Mutational analysis of a minibinder against an LprI family lysozyme inhibitor

Target, an LprI family protein from Burkholderiales (possibly a single domain of it): MRCTLLALATVSIVTLSHAKVDCKKAMTTLDINACAQADFEVVEKKLNDTYRRVMKSLSKPDEGLAYAEIKKGLIEAQRAWVVFRQKDCDAYYTLHASGTIRTVMYIGCMQNHAEQRIKALEEYAL

Starting design, a minibinder of 65 residues: MKKEELEKFREKSSRFEAYFVIQLLNASDEEIEFHIKLFSKRNKRTVNEEKIKEFREIIKILKSD

Predicted complex (target, then binder):
Amino acid sequence: MRCTLLALATVSIVTLSHAKVDCKKAMTTLDINACAQADFEVVEKKLNDTYRRVMKSLSKPDEGLAYAEIKKGLIEAQRAWVVFRQKDCDAYYTLHASGTIRTVMYIGCMQNHAEQRIKALEEYAL
Amino acid sequence: MKKEELEKFREKSSRFEAYFVIQLLNASDEEIEFHIKLFSKRNKRTVNEEKIKEFREIIKILKSD
Repeated sequence: MRCTLLALATVSIVTLSHAKVDCKKAMTTLDINACAQADFEVVEKKLNDTYRRVMKSLSKPDEGLAYAEIKKGLIEAQRAWVVFRQKDCDAYYTLHASGTIRTVMYIGCMQNHAEQRIKALEEYAL
Repeated sequence: MKKEELEKFREKSSRFEAYFVIQLLNASDEEIEFHIKLFSKRNKRTVNEEKIKEFREIIKILKSD
């Protein structure tokens, strides 16, 4: 069965052609969307790290039941916020329906929400 | 040269602002103004009138023949 050998070679070539884009020079829609996605993922990681740090600070037993109730409230708020962000940015994507710009504007919407959420969560850190 | 002007814009702008401008180069003037207004409303804390003028100027330069 002779065709399987050729498929492996083409997969390897495709992976090599995806060398890192220089995002300071990105010009195509494909490169711009990839770069915007990477920039967003950096911010999303910071959001998740901030959330974990805040949850850890509220897990200390020293201050009693008030921390447990704050922690429960923030867990519920974070879940609701995730849903809210997704729906808001889906609407924002639709607002840009007429062009290739819609994808990068969606990614920017997701990132802007994450940046605002980081600041809000930091108010709960001691 | 257009490339030099774009590089100057990139140096004084965020990466996302460069993405925004570049994605508008094939849009009509009406679409460009629509998107600039939306971007300005969404980013009021970081986008003042000077930055809006910069968006218009660089788009004009890059679209010119």

All structures and effects on binding reported here were predicted by computation, and none was measured in the laboratory.

The site was largely helical. On one side, a target loop from Cys23 to Met27 led into a helix bearing Thr29, Ile32, Cys35, Ala36 and Asp39. On the other lay the target's Thr100, Ile101, Val104, Met105 and Gly108, with Asp88, Tyr92, Leu95 and His96 beyond them.

In the starting design, binder helix 2 spanned the mostly nonpolar center of this site with Arg15, Phe16, Tyr19, Phe20, Ile22, Gln23 and Leu24. Helix 1 reached the target loop through Leu6 and Arg10, while helix 3 covered the opposite edge with His35, Leu38 and Arg42. Each step was made from the best design so far and compared with it.

Step 1. Phe20His/Ile22Met was predicted to diminish binding greatly. Binder Phe20 had rested against target Ile101 and Met105, and binder Ile22 against target Met27 and Ile32, but the mutant could not be placed reliably on the target. A polar imidazole may suit that nonpolar surface poorly, and a flexible methionine may fit less snugly than isoleucine, although the effects could not be separated. The pair was discarded.

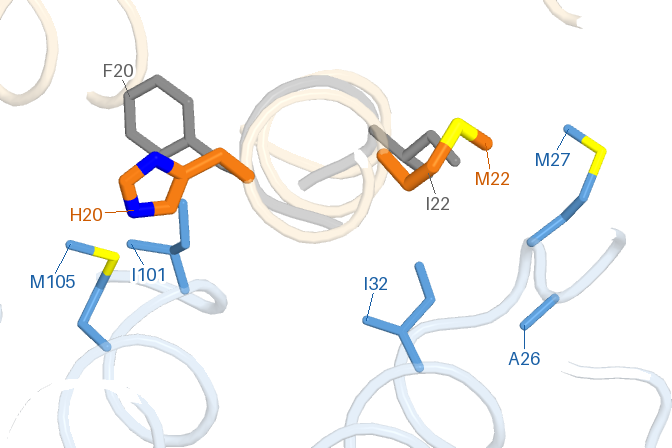
Phe20His/Ile22Met near target Met27, Ile32, Ile101 and Met105, with old side chains in gray, new ones in orange and target residues in blue. Only one of the repeated predictions is pictured each time, with dashes for its possible hydrogen bonds; the text counts only contacts that most of the models share.

Step 2. Ile52Val left predicted binding essentially unchanged. Neither side chain made a lasting contact with the target from this position in helix 4. Elsewhere, binder Phe39 came against target Met105, without evident benefit. The starting design remained the best so far.

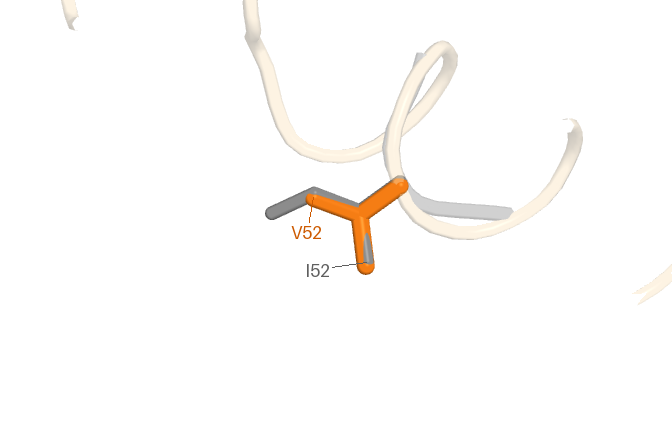
Ile52Val, with no target residue near enough to be shown.

Step 3. His35Ala gave a poorer predicted binder and was dropped. The histidine, in helix 3, had lain against target His96, which alanine did not reach. Binder Gln23 also exchanged its hydrogen bonds to target Thr29 and Thr100 for a bond to Asn33 and contact with Val104, so the cost may have extended beyond the mutated position.

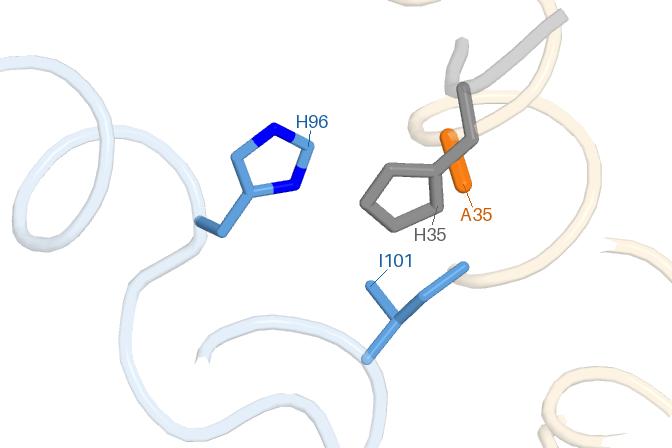
His35Ala beside target His96 and Ile101.

Step 4. Leu6Ala was predicted to destabilize the complex. Leucine in binder helix 1 had packed against target Met27, whereas alanine had no stable partner. With no other contact changing, the loss of nonpolar cover over that methionine was the likely cause. Leu6 was retained.

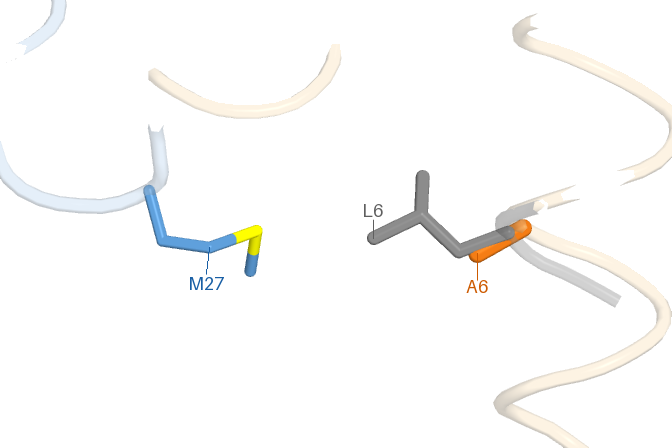
Leu6Ala beside target Met27.

Step 5. The Gln23His mutant was predicted to bind more weakly and was not kept. Glutamine in helix 2 had hydrogen-bonded to target Thr29 and Thr100 while touching Thr29, Ile32 and Ile101. Histidine kept the bond to Thr100, bonded to Asn33 and reached Val104, but gave up the Thr29 bond and the Ile32 contact. The rigid ring may have fitted this space less well than a flexible chain, despite its new partners.

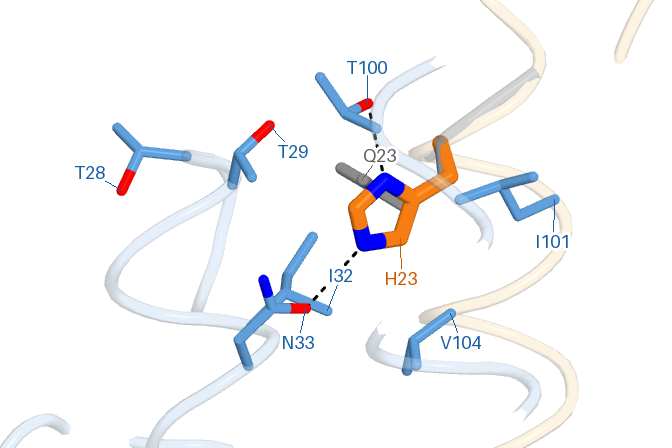
Gln23His among target Thr29, Ile32, Asn33, Thr100, Ile101 and Val104.

Step 6. Tyr19Leu was predicted to diminish binding. The tyrosine, in helix 2, had lain across target Ile32, Cys35, Ala36 and Val104 and hydrogen-bonded to Asp39. Leucine reached neither Val104 nor Asp39, suggesting that a nonpolar side chain of this length was insufficient. Binder Arg15 gained packing against target Asp39, and binder Arg10 lost it against target Lys25. Tyrosine stayed.

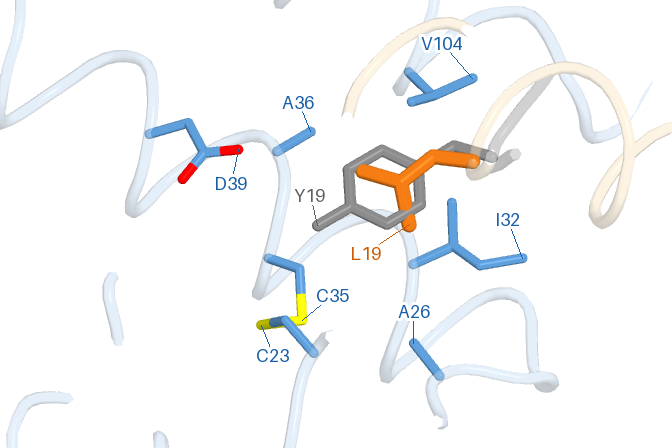
Tyr19Leu facing target Ile32, Cys35, Ala36, Asp39 and Val104.

Step 7. Phe16Trp/Tyr19Gln produced a far poorer predicted binder and was rejected. Binder Phe16 had covered target Val104, Met105 and Gly108, one helical turn from Tyr19. No dependable arrangement of the mutant complex emerged, so its contacts were unknown. Crowding by the larger indole, loss of the tyrosine ring's packing, or both could have been responsible.

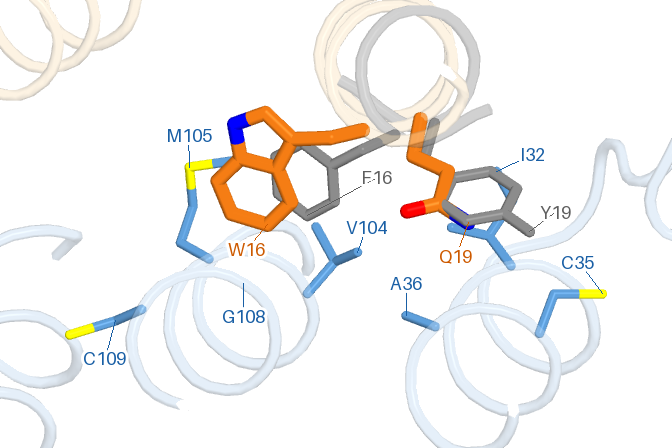
Phe16Trp/Tyr19Gln near target Ile32, Ala36, Val104, Met105 and Gly108.

Step 8. Arg10Met/Gln23His was predicted to destabilize the complex severely and was set aside. Arg10 in binder helix 1 had hydrogen-bonded to the backbone of target Lys24 and Ala26 and lain along Lys24 and Lys25; methionine only grazed Lys24. Binder His23 touched target Ile32, Ile101 and Val104 without hydrogen bonding, and binder Arg15 lost contact with target Cys23. Because Gln23His alone had cost less, losing the arginine's hold on the loop probably added to the damage.

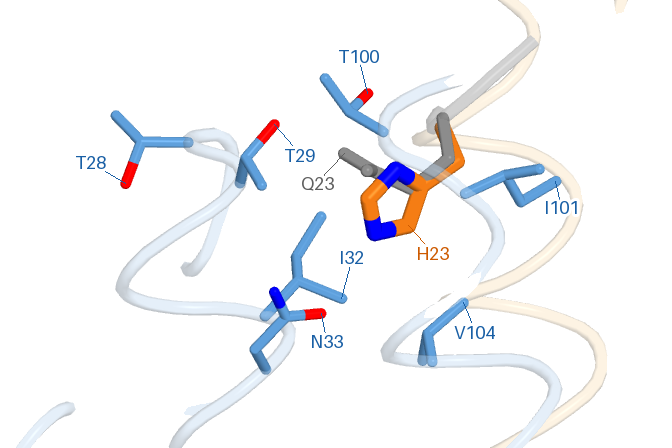
The Gln23His mutation of this pair, near target Thr29, Ile32, Thr100, Ile101 and Val104.

Step 9. With Arg10Tyr, the design was predicted to bind more weakly. Tyrosine preserved the packing against target Lys24 and Lys25 and the backbone bond to Ala26, but not the bond to Lys24. Binder Tyr19 also switched its hydrogen bond from target Asp39 to the Cys23 backbone. A guanidinium group can bridge neighboring carbonyls more readily than a hydroxyl, which may explain the preference. Arginine was kept.

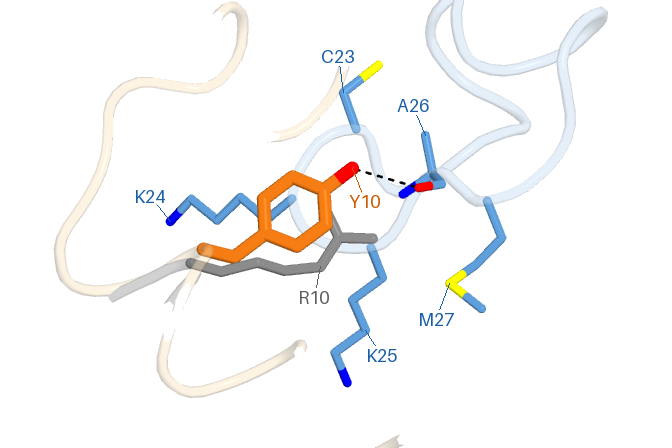
Arg10Tyr alongside target residues Cys23 to Met27.

Step 10. Arg15His/Gln23Met had little effect on predicted binding and was not adopted. At binder position 15, a salt bridge to target Asp39 became a hydrogen bond with packing. At position 23, methionine lacked the glutamine's hydrogen bonds but lay against target Thr29, Ile32, Thr100 and Ile101. Both mutations may have been neutral, or a gain may have offset a loss.

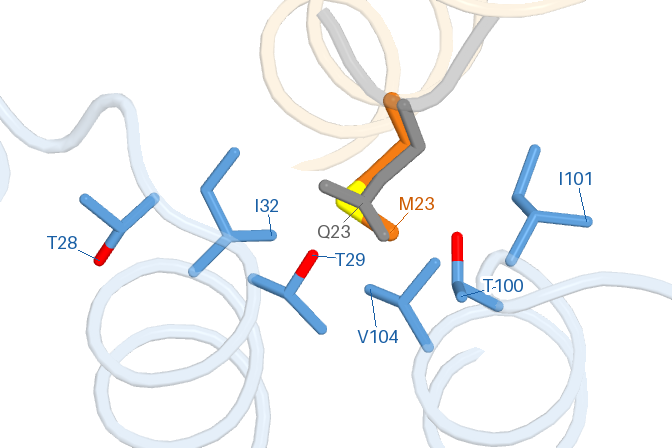
The Gln23Met mutation of this pair, among target Thr29, Ile32, Thr100 and Ile101.

Step 11. Phe16Gln was predicted to boost binding. The phenyl ring's contacts with target Val104, Met105 and Gly108 gave way to a hydrogen bond with Asn112, while binder Phe39 came against target Met105. This position in helix 2 apparently bordered polar surface, where an amide could find a partner that a phenyl ring could not. The mutant became the best design so far.

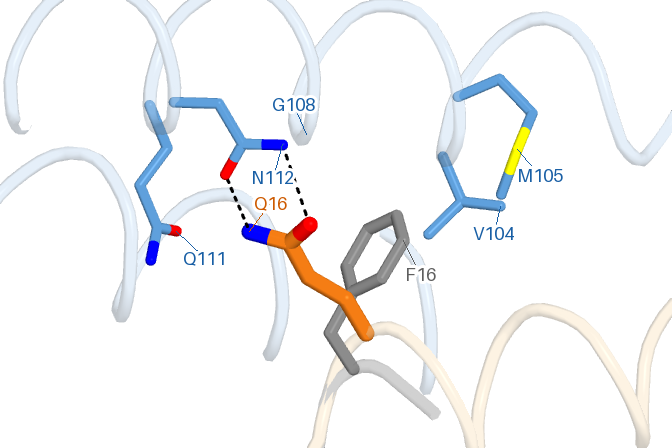
Phe16Gln near target Val104, Met105, Gly108, Gln111 and Asn112.

Step 12. Arg15Ser/Gln23Asn, made in the design carrying Gln16, yielded a poorer predicted binder. Serine scarcely reached target Asp39, with which arginine had formed a salt bridge. Asparagine kept only the contact with target Ile101, losing Ile32 and both the packing and the hydrogen bond at Thr29. Either side chain may have been too short, and a new bond from binder Arg10 to the target Cys23 backbone did not compensate. Neither mutation was kept.

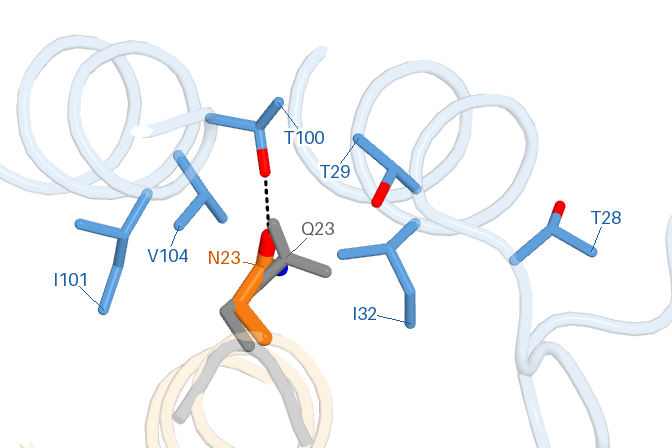
The Gln23Asn mutation of this pair, near target Thr29, Ile32, Thr100 and Ile101.

Step 13. Arg10Ala was predicted to diminish binding and was discarded. The backbone hydrogen bonds to target Lys24 and Ala26 disappeared, along with the packing against Lys24 and Lys25, and alanine supplied nothing in their place. Together with the methionine and tyrosine variants, this suggested that arginine tied helix 1 to the target loop.

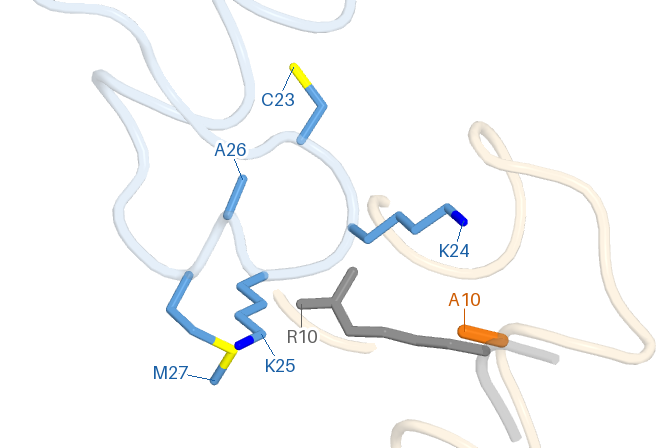
Arg10Ala opposite target Lys24, Lys25 and Ala26.

Step 14. Tyr19Leu, repeated in the presence of Gln16, was again predicted to destabilize the complex and was dropped. Leucine retained target Ile32, Cys35 and Ala36 but lost Val104. Binder Leu6 and Arg10 also lost contacts with the target loop, although binder His35 gained target Ile101. Tyrosine had shown no bond to target Asp39 in this background, so its advantage probably involved the ring's size and reach.

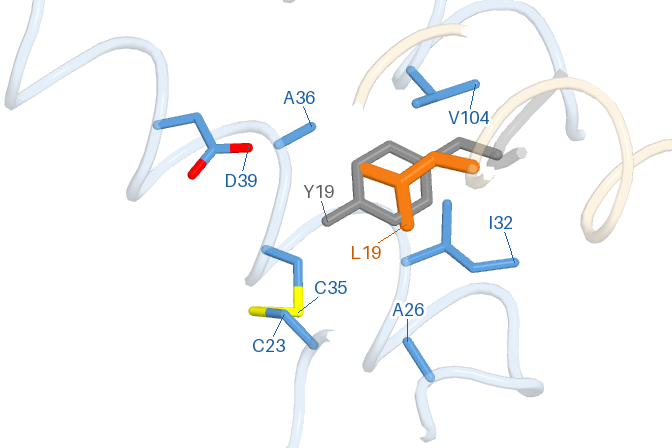
Tyr19Leu beside target Ile32, Cys35, Ala36 and Val104.

Step 15. The Gln23Met/Ala27Tyr mutant was predicted to bind more tightly. Methionine gave up the hydrogen bond to target Thr29 and nestled among Thr29, Ile32, Thr100 and Ile101. In the binder loop after helix 2, where alanine had made no lasting contact, Tyr27 lay against target Ile101 and hydrogen-bonded to the backbone of Thr100 and Ile101. This extension of the interface was a plausible source of the gain, but neither mutation was tested alone. Both were carried forward.

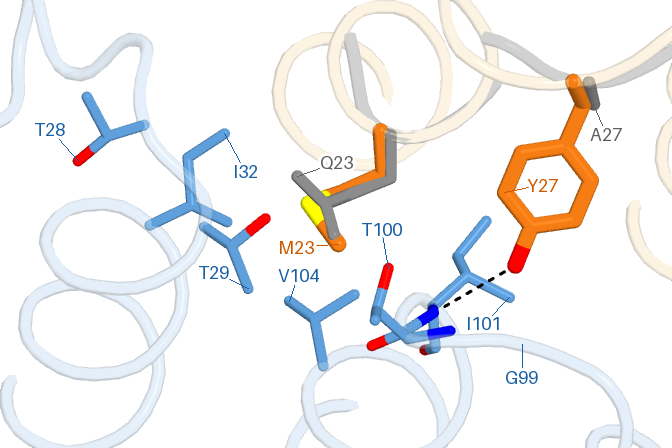
Gln23Met/Ala27Tyr around target Thr29, Ile32, Gly99, Thr100 and Ile101.

Step 16. Asn26Pro/Arg45Gly made no appreciable difference to predicted binding. Both positions lay in binder loops and had no persistent target contact before or after mutation. Binder Arg10 gained a hydrogen bond to the backbone of target Cys23, with no apparent benefit. The design from step 15 was retained.

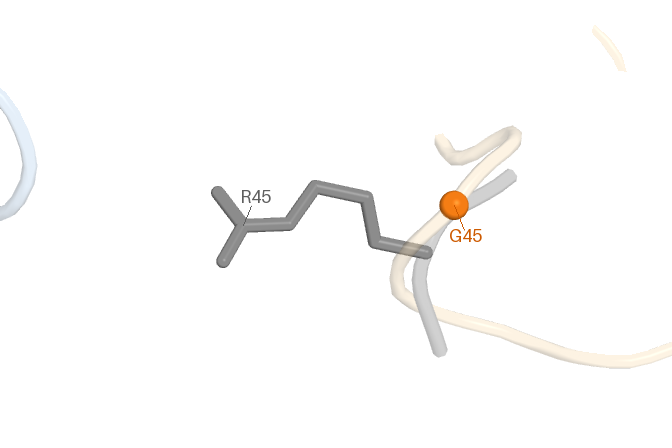
The Arg45Gly mutation of this pair, with no target residue close enough to appear.

Step 17. Ile22Val/Arg42Tyr was predicted to diminish binding and was rejected. Valine in helix 2 still touched target Met27 and Ile32. Tyrosine in helix 3 kept the contact with target Tyr92 but replaced the salt bridge to Asp88 with a hydrogen bond. The lost charge pairing, the smaller nonpolar surface of valine, or both could have accounted for the result.

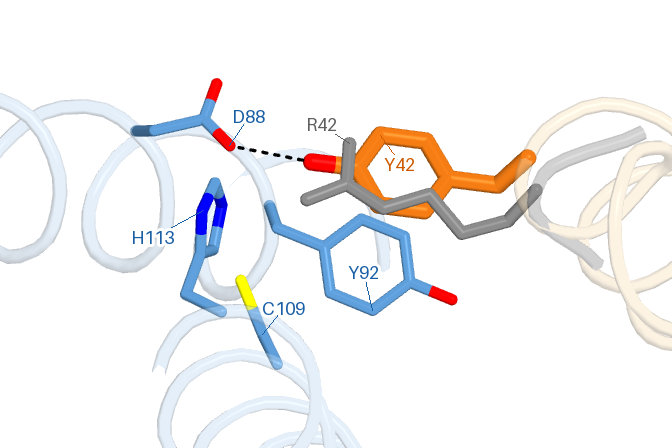
The Arg42Tyr mutation of this pair, near target Asp88, Tyr92, Cys109 and His113.

Step 18. After Lys44Pro/Ile59Leu, predicted binding stayed about the same. Binder position 44, in a loop, and position 59, in helix 4, did not engage the target in either design, consistent with the lack of effect. The pair was not carried forward.

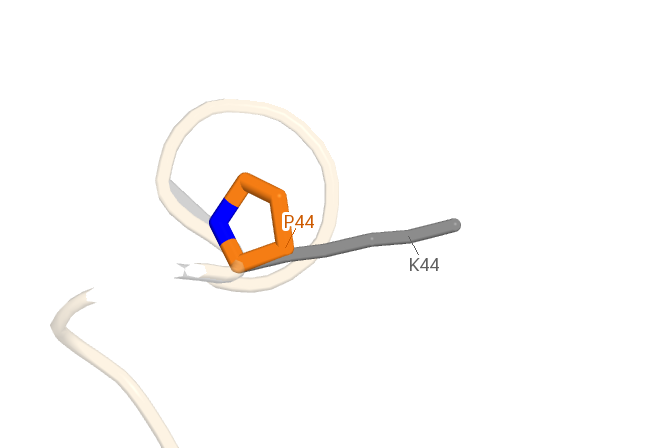
The Lys44Pro mutation of this pair, with no target residue within drawing range.

Step 19. Phe39Tyr/Asn43Asp gave a poorer predicted binder and was not kept. Tyrosine in helix 3 met target Met105 as phenylalanine had, while aspartate in the following loop lost the asparagine's marginal contact with target Asn112. These small differences did not explain the outcome.

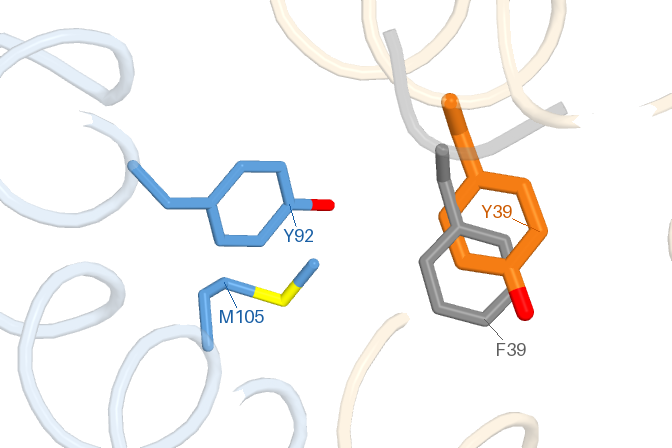
The Phe39Tyr mutation of this pair, beside target Tyr92 and Met105.

The best design overall came from step 15 and carried Phe16Gln/Gln23Met/Ala27Tyr. It was predicted to bind far more tightly than the starting design, and its interface was modelled with confidence.

Final design: MKKEELEKFREKSSRQEAYFVIMLLNYSDEEIEFHIKLFSKRNKRTVNEEKIKEFREIIKILKSD

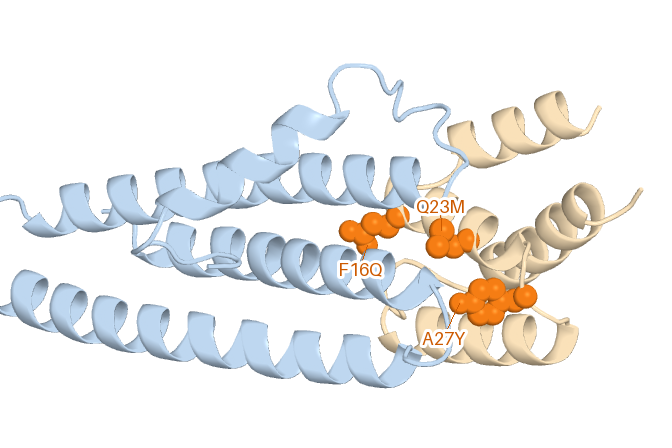
The final complex, with the target in pale blue, the binder in pale orange and side chains that differ from the start as orange spheres.

At the center of the site, the predictions favored a binder helix with substantial nonpolar or aromatic side chains. Binder Tyr19 spanned target Ile32 to Val104, while binder Phe20, Ile22, Met23 and Leu24 together covered target Met27, Ile32, Ile101 and Met105. Position 23 did best with a long, flexible side chain, either glutamine or methionine. The best design paired methionine there with Tyr27, which reached the target backbone at Thr100 and Ile101.

Around this center, the predictions favored polar side chains long enough to reach specific partners: binder Arg10 for the backbone of target Lys24 and Ala26, and binder Gln16, in preference to phenylalanine, for target Asn112. Binder Arg15 and Arg42 paired with target Asp39 and Asp88, although neither was tested alone. Binder Leu6 and His35 supplied useful packing against target Met27 and His96.

The predictions argued against alanine at binder positions 6, 10 and 35, tyrosine at 10, leucine at 19 and histidine at 23. Some of the largest predicted losses came from paired mutations that put a more polar residue in place of Tyr19 or Phe20, and mutations that stayed clear of the target offered no gain.